# Minibinder variants against a Micromonosporaceae STAS domain-containing protein

Target sequence: MATIFPVGTGVGRAEIPALCAALAALLHGREPGVVLCEMAGPGRPGIATVEALARLRLTAQRYGWQLRVRGMTTELHRLIGLLGLTAVLPADGDIHP

Starting binder sequence: MAKLKKFMDKVYLVIKAIKEGRDNLQKLMKEQVENFPESAVKDDKSGRELRKAYKKVKKAVEKGEKDKKKLKKLFQKLFEALLRYIREHE

Co-folded model of the target and the binder:
């Protein structure tokens, strides 16, 4: 089962705890599947974007869910790779310019 | 917790500097190693893993390690340990 979870590309560090709580509430009590974090909205990805995705992945893992990143841009993919996180934040589908 | 998030930002900058081949890399790495906020790290599983990752980086930098691939991997592991710690304690 796949569940879509929107994440703003320009997410700030202060928003991350609320995002993690929202994901936890969504996944709690459900049969494990795949969370598709859909990257959307204005802004360029930065360290906070990767931090958000990484913490969402750890939240999903707590409930037995896998996480993949939908709408991955080339810039975000390069940043994830720079930080050594490609294996834990895999793309779902194509990487877009 | 604010101190650890700031330190994580500095680790990111070191990883970027390694990739870019910047001048003064050894000085930058030494400065960041000296700024680890050890007193902010609790003595639990994620805290012990963070300290372990930090100690590996500290030893390599203090020995003057020059292999950029090895240094990058050590700092990447430290970055990952910081993420796990922050997630467990925020």

All structures and binding outcomes here are computed predictions, untested by experiment.

## The contact faces of helices 1 and 4

Round 1. The binder bearing Q76R is predicted to underperform the running best, here the starting design. Binder Gln76, on helix 4, hydrogen-bonds to the backbone of target Leu82 and rests against target Leu83 and Gly84. Arginine keeps these contacts and also bonds to the backbone of target Gly81, while binder Glu80 meets target Leu85. These added contacts do not explain the loss.

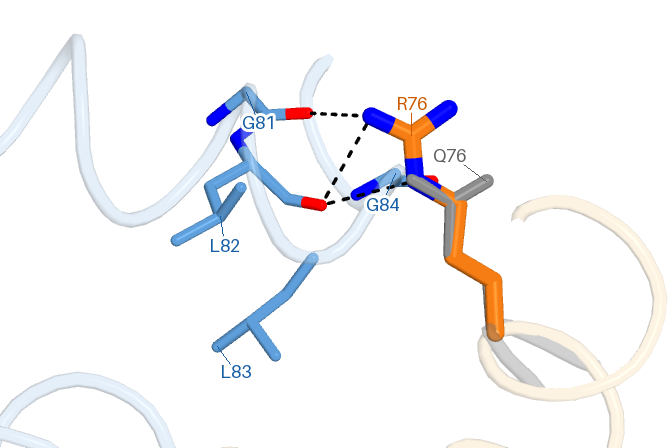
Q76R beside target Gly81, Leu82, Leu83 and Gly84, with the old side chain gray, the new one orange and target residues blue. Here and below, any dashes link polar atoms that lie close in one sampled model; only those that persist from model to model count as bonds in the text.

Round 2. D9W versus the running best: a large predicted advantage to the running best. Binder Asp9, on helix 1, forms a salt bridge with target Arg13. With tryptophan, the binder cannot be placed reliably, plausibly because a bulky neutral ring cannot replace the charge pairing.

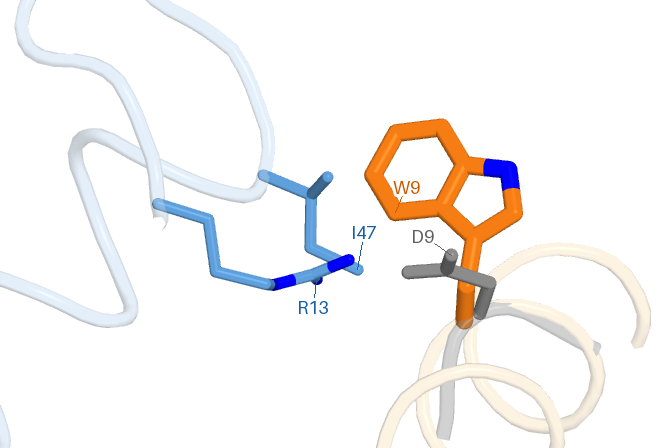
D9W laid onto the earlier design's pose, with target Arg13 and Ile47.

Round 3. Predicted binding after L83A is far worse than that of the running best. Binder Leu83, on helix 4, lies against target Glu51. The alanine variant has no dependable binding mode, which suggests that a methyl group leaves too much space unfilled.

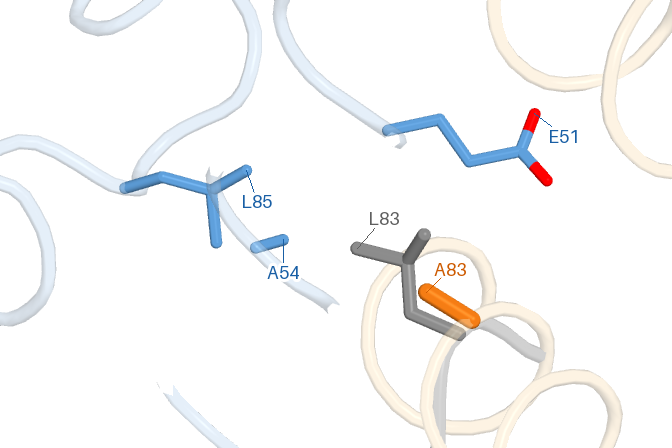
L83A laid onto the earlier design's pose, with target Glu51, Ala54 and Leu85.

Round 4. The binder bearing L83F is predicted to fall far short of the running best. Leucine's contact with target Glu51 gives way to an uncertain complex. Hydrophobicity alone seems insufficient here, and the rigid ring may be the wrong shape.

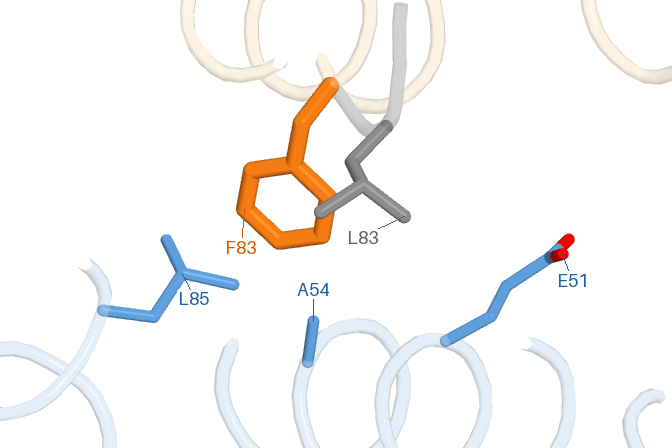
L83F near target Glu51, Ala54 and Leu85.

Round 5. I15A versus the running best: the prediction strongly favors the running best. Binder Ile15, on helix 1, makes a hydrophobic contact with target Leu82. Alanine is probably too short to cover that leucine, and the binder's position becomes unclear.

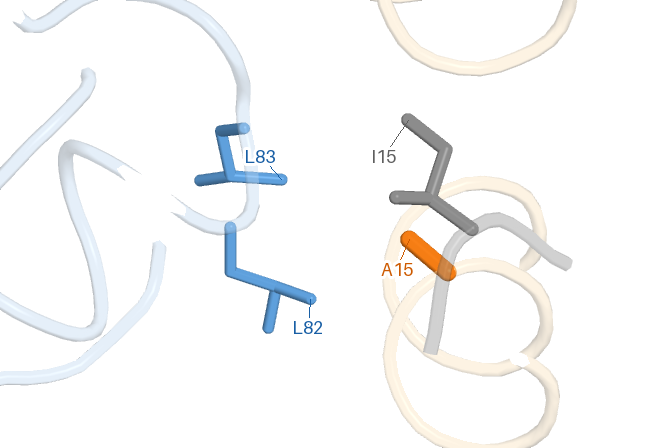
I15A beside target Leu82 and Leu83.

Round 6. Binding after Q76M is computed to be much worse than that of the running best, and no trustworthy complex emerges. Methionine is close to glutamine in size, but its side chain cannot donate a hydrogen bond to the backbone of target Leu82, a likely reason for the drop.

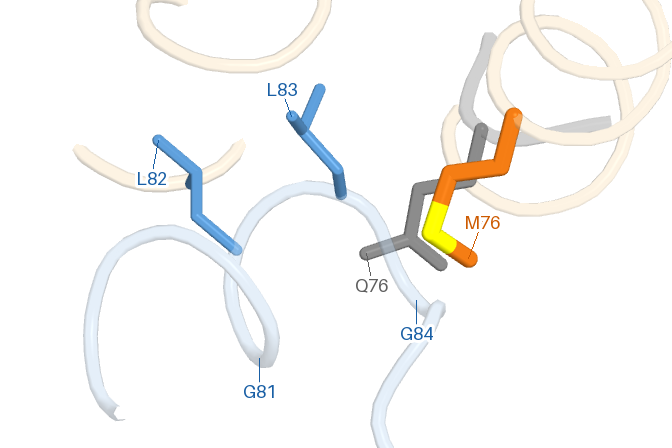
Q76M alongside target Gly81 through Gly84.

Round 7. The binder bearing Y12I is expected to underperform the running best. Binder Tyr12, on helix 1, sits against target Ile47, Leu79 and Leu83, and isoleucine no longer reaches Leu79. Binder Phe79 also loses target Ile47, and binder Leu83 loses target Glu51, so the tyrosine may help seat both helices.

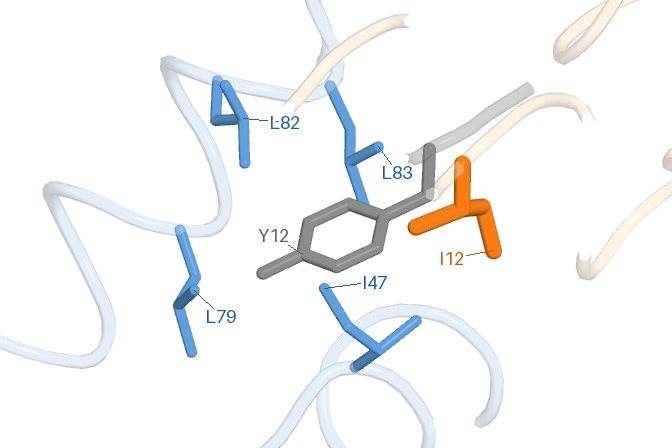
Y12I among target Ile47, Leu79, Leu82 and Leu83.

Round 8. D9Y versus the running best: a wide predicted margin for the running best. Tyrosine cannot form aspartate's salt bridge with target Arg13, and the docking is unresolved. Both aromatic replacements remove charge and add bulk, so either effect could be responsible.

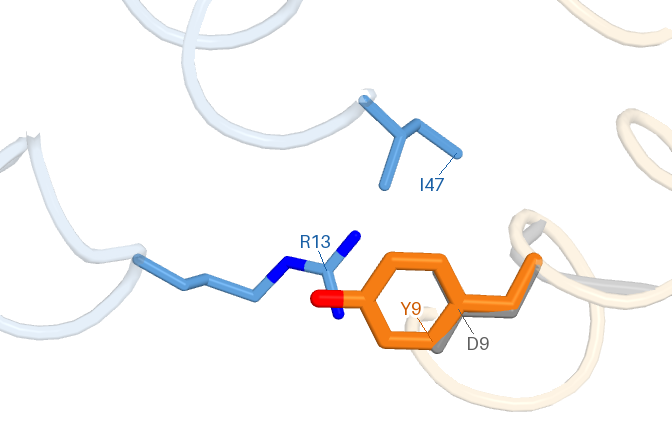
D9Y laid onto the earlier design's pose, with target Arg13 and Ile47.

Round 9. Modelled binding after Y12M is far worse than that of the running best. Where tyrosine spans target Ile47, Leu79 and Leu83, methionine yields no reliable arrangement. Together with Y12I, this suggests that the patch prefers a broad ring to an aliphatic chain.

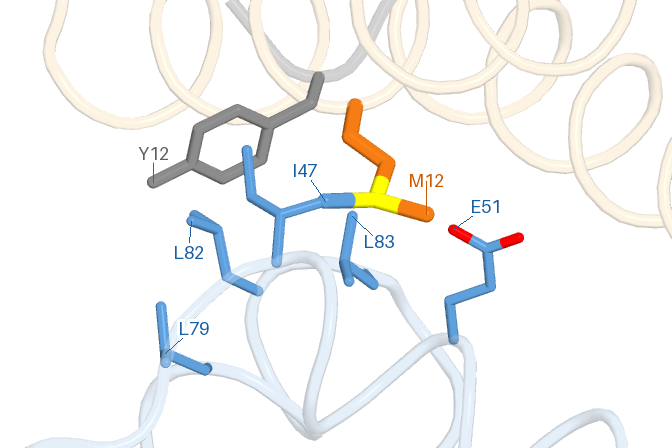
Y12M with target Ile47, Glu51, Leu79, Leu82 and Leu83.

Round 10. The binder bearing M8N is predicted to trail the running best. Binder Met8, on helix 1, lies against target Glu51, whereas asparagine only grazes target Ile47. The shorter, polar side chain probably lacks the reach and nonpolar surface to fill this space.

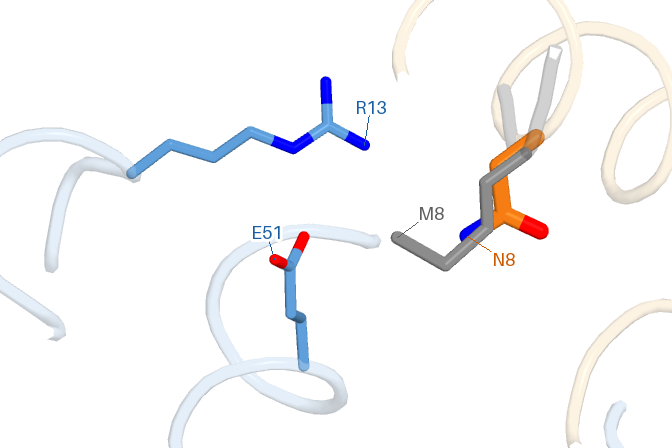
M8N near target Arg13 and Glu51.

Round 11. L83H versus the running best: a large computed advantage to the running best. With a polar ring replacing the leucine that meets target Glu51, the complex is poorly defined. Alanine, phenylalanine and histidine all fare badly, pointing to a need for leucine's size and aliphatic shape.

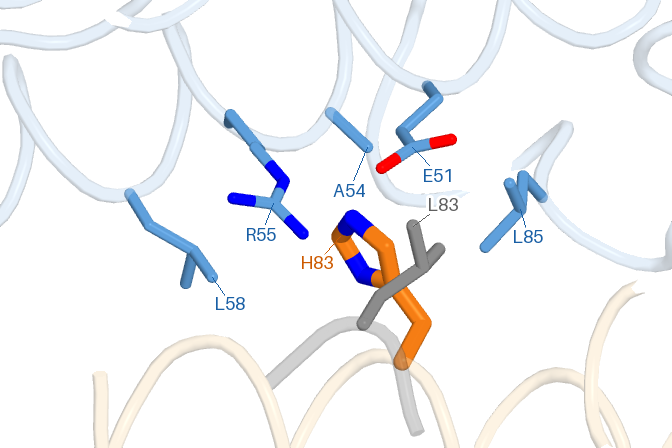
L83H with target Glu51, Ala54, Arg55, Leu58 and Leu85.

## Helix 4 and the target surface from Leu58 to Leu82

Round 12. Predicted binding after R84V is better than that of the running best, and the mutation is carried forward. Binder Arg84, on helix 4, only brushes target Leu58, as does valine, so the contacts do not explain the gain. Removing a positive charge may help on a target face that carries Arg55 and Arg62.

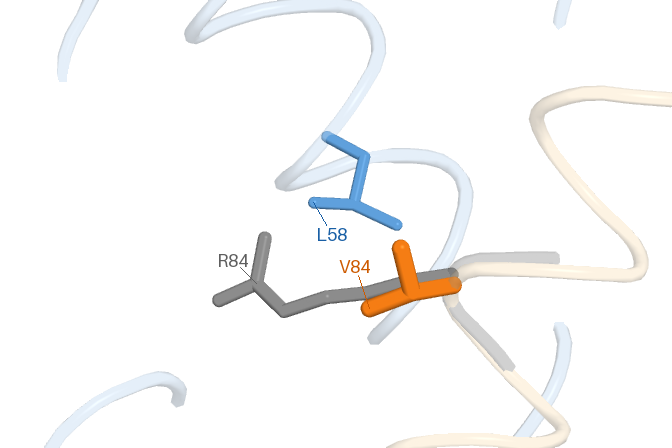
R84V beside target Leu58.

Round 13. The binder bearing Q76T is predicted to perform far below the running best, which now includes Val84. Binder Gln76 bonds to the backbone of target Leu82 and touches target Leu83, while threonine leaves the binder's placement in doubt. Its hydroxyl can donate a hydrogen bond but probably cannot reach far enough.

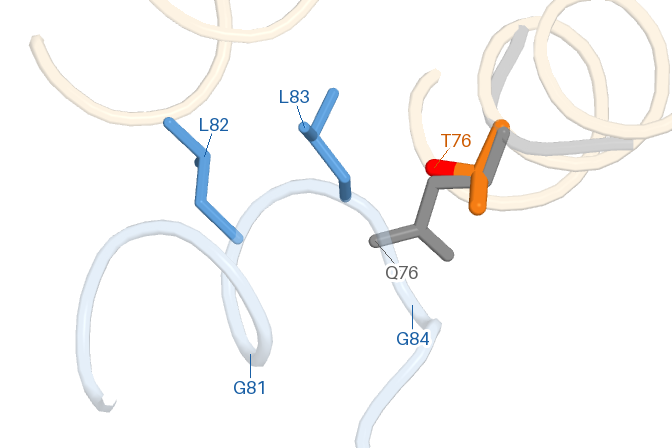
Q76T laid onto the earlier design's pose, with target Gly81 through Gly84.

Round 14. E80W versus the running best: predicted advantage to the variant. Binder Glu80, on helix 4, has no consistent target partner, but tryptophan settles against target Leu58, Leu85 and Val88. Burial of this hydrophobic patch likely drives the gain. Binder Gln76 also regains contact with target Gly84, and binder Lys19 is no longer near the like charge of target Arg78. Trp80 joins Val84 in the running best.

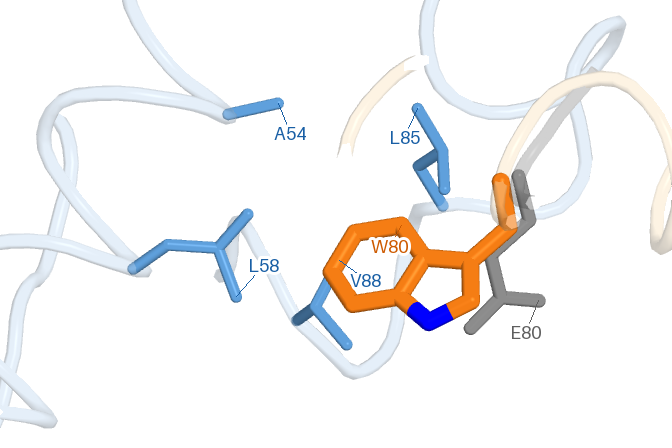
E80W with target Ala54, Leu58, Leu85 and Val88.

Round 15. Binding after W80M is expected to be worse than that of the running best. Methionine only skims target Leu58 and Leu85 and loses Val88, supporting the idea that this patch needs the breadth of the indole ring. Binder Trp80 stays.

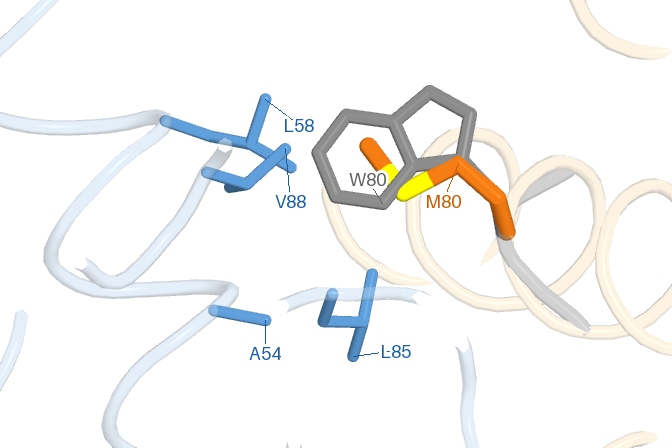
W80M with target Ala54, Leu58, Leu85 and Val88.

Round 16. The binder bearing R87D is predicted to outperform the running best. Binder Arg87, on helix 4, touches target Leu58 but holds a positive charge near target Arg62. Aspartate keeps the Leu58 contact, rests against target Arg55 and forms salt bridges with Arg55 and Arg62, apparently turning repulsion into attraction. Elsewhere, binder Lys5 is no longer close to target Arg55, and binder Tyr12 loses target Leu83. The mutation is kept.

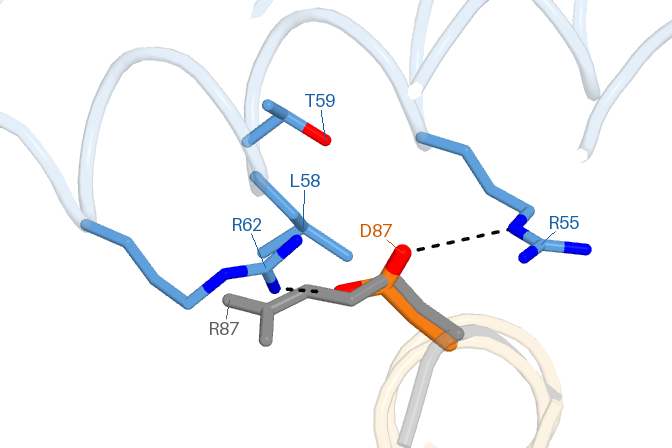
R87D with target Arg55, Leu58, Thr59 and Arg62.

## Helix 1 outside the contact face

Round 17. Predicted binding after K10R is on par with that of the running best. Neither lysine nor arginine at binder position 10 engages the target consistently, and the charge is unchanged, which fits a tie. The binder retains Lys10.

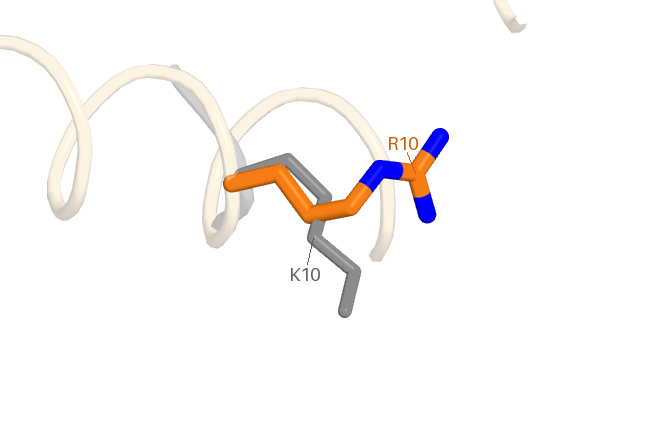
K10R, with no target residue close enough to be drawn.

## The whole interface

The best design combines E80W, R84V and R87D and is predicted to bind far better than the start, with a confidently modelled interface.

Its sequence: MAKLKKFMDKVYLVIKAIKEGRDNLQKLMKEQVENFPESAVKDDKSGRELRKAYKKVKKAVEKGEKDKKKLKKLFQKLFWALLVYIDEHE

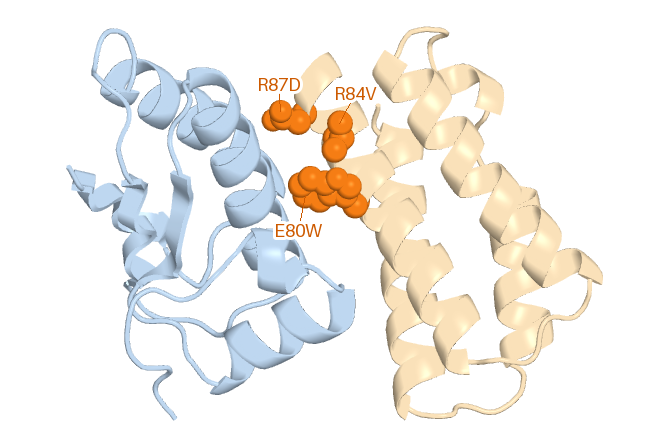
The final complex, with the target pale blue, the binder pale orange and side chains that differ from the start as orange spheres.

The predictions favor a binder that covers the target's hydrophobic patches with well-fitted side chains. Broad aromatics do best at binder position 12, where tyrosine meets target Ile47 and Leu79, and at position 80, where tryptophan covers target Leu58, Leu85 and Val88. Nonpolar chains suit the binder's position 8 (methionine on target Glu51), position 15 (isoleucine on target Leu82) and position 83 (leucine on target Glu51 and Ala54). In the final model, binder Val84 rests on target Leu58, and binder Phe79, which is never varied, meets target Ile47 and Leu83.

They also favor acidic residues opposite the target's arginines: binder Asp9 for Arg13, and binder Asp87 for Arg55 and Arg62, with the unvaried binder Glu90 also pairing with Arg55. At binder position 76, glutamine is the preferred hydrogen-bond donor to the backbone of target Leu82, ahead even of arginine with its extra contact.

On the binder, the predictions argue against arginine at 84 or 87, aromatic rings at 9 or 83, shortened side chains at 8, 15 or 83, aliphatic replacements at 12 or 80, and methionine or threonine at 76.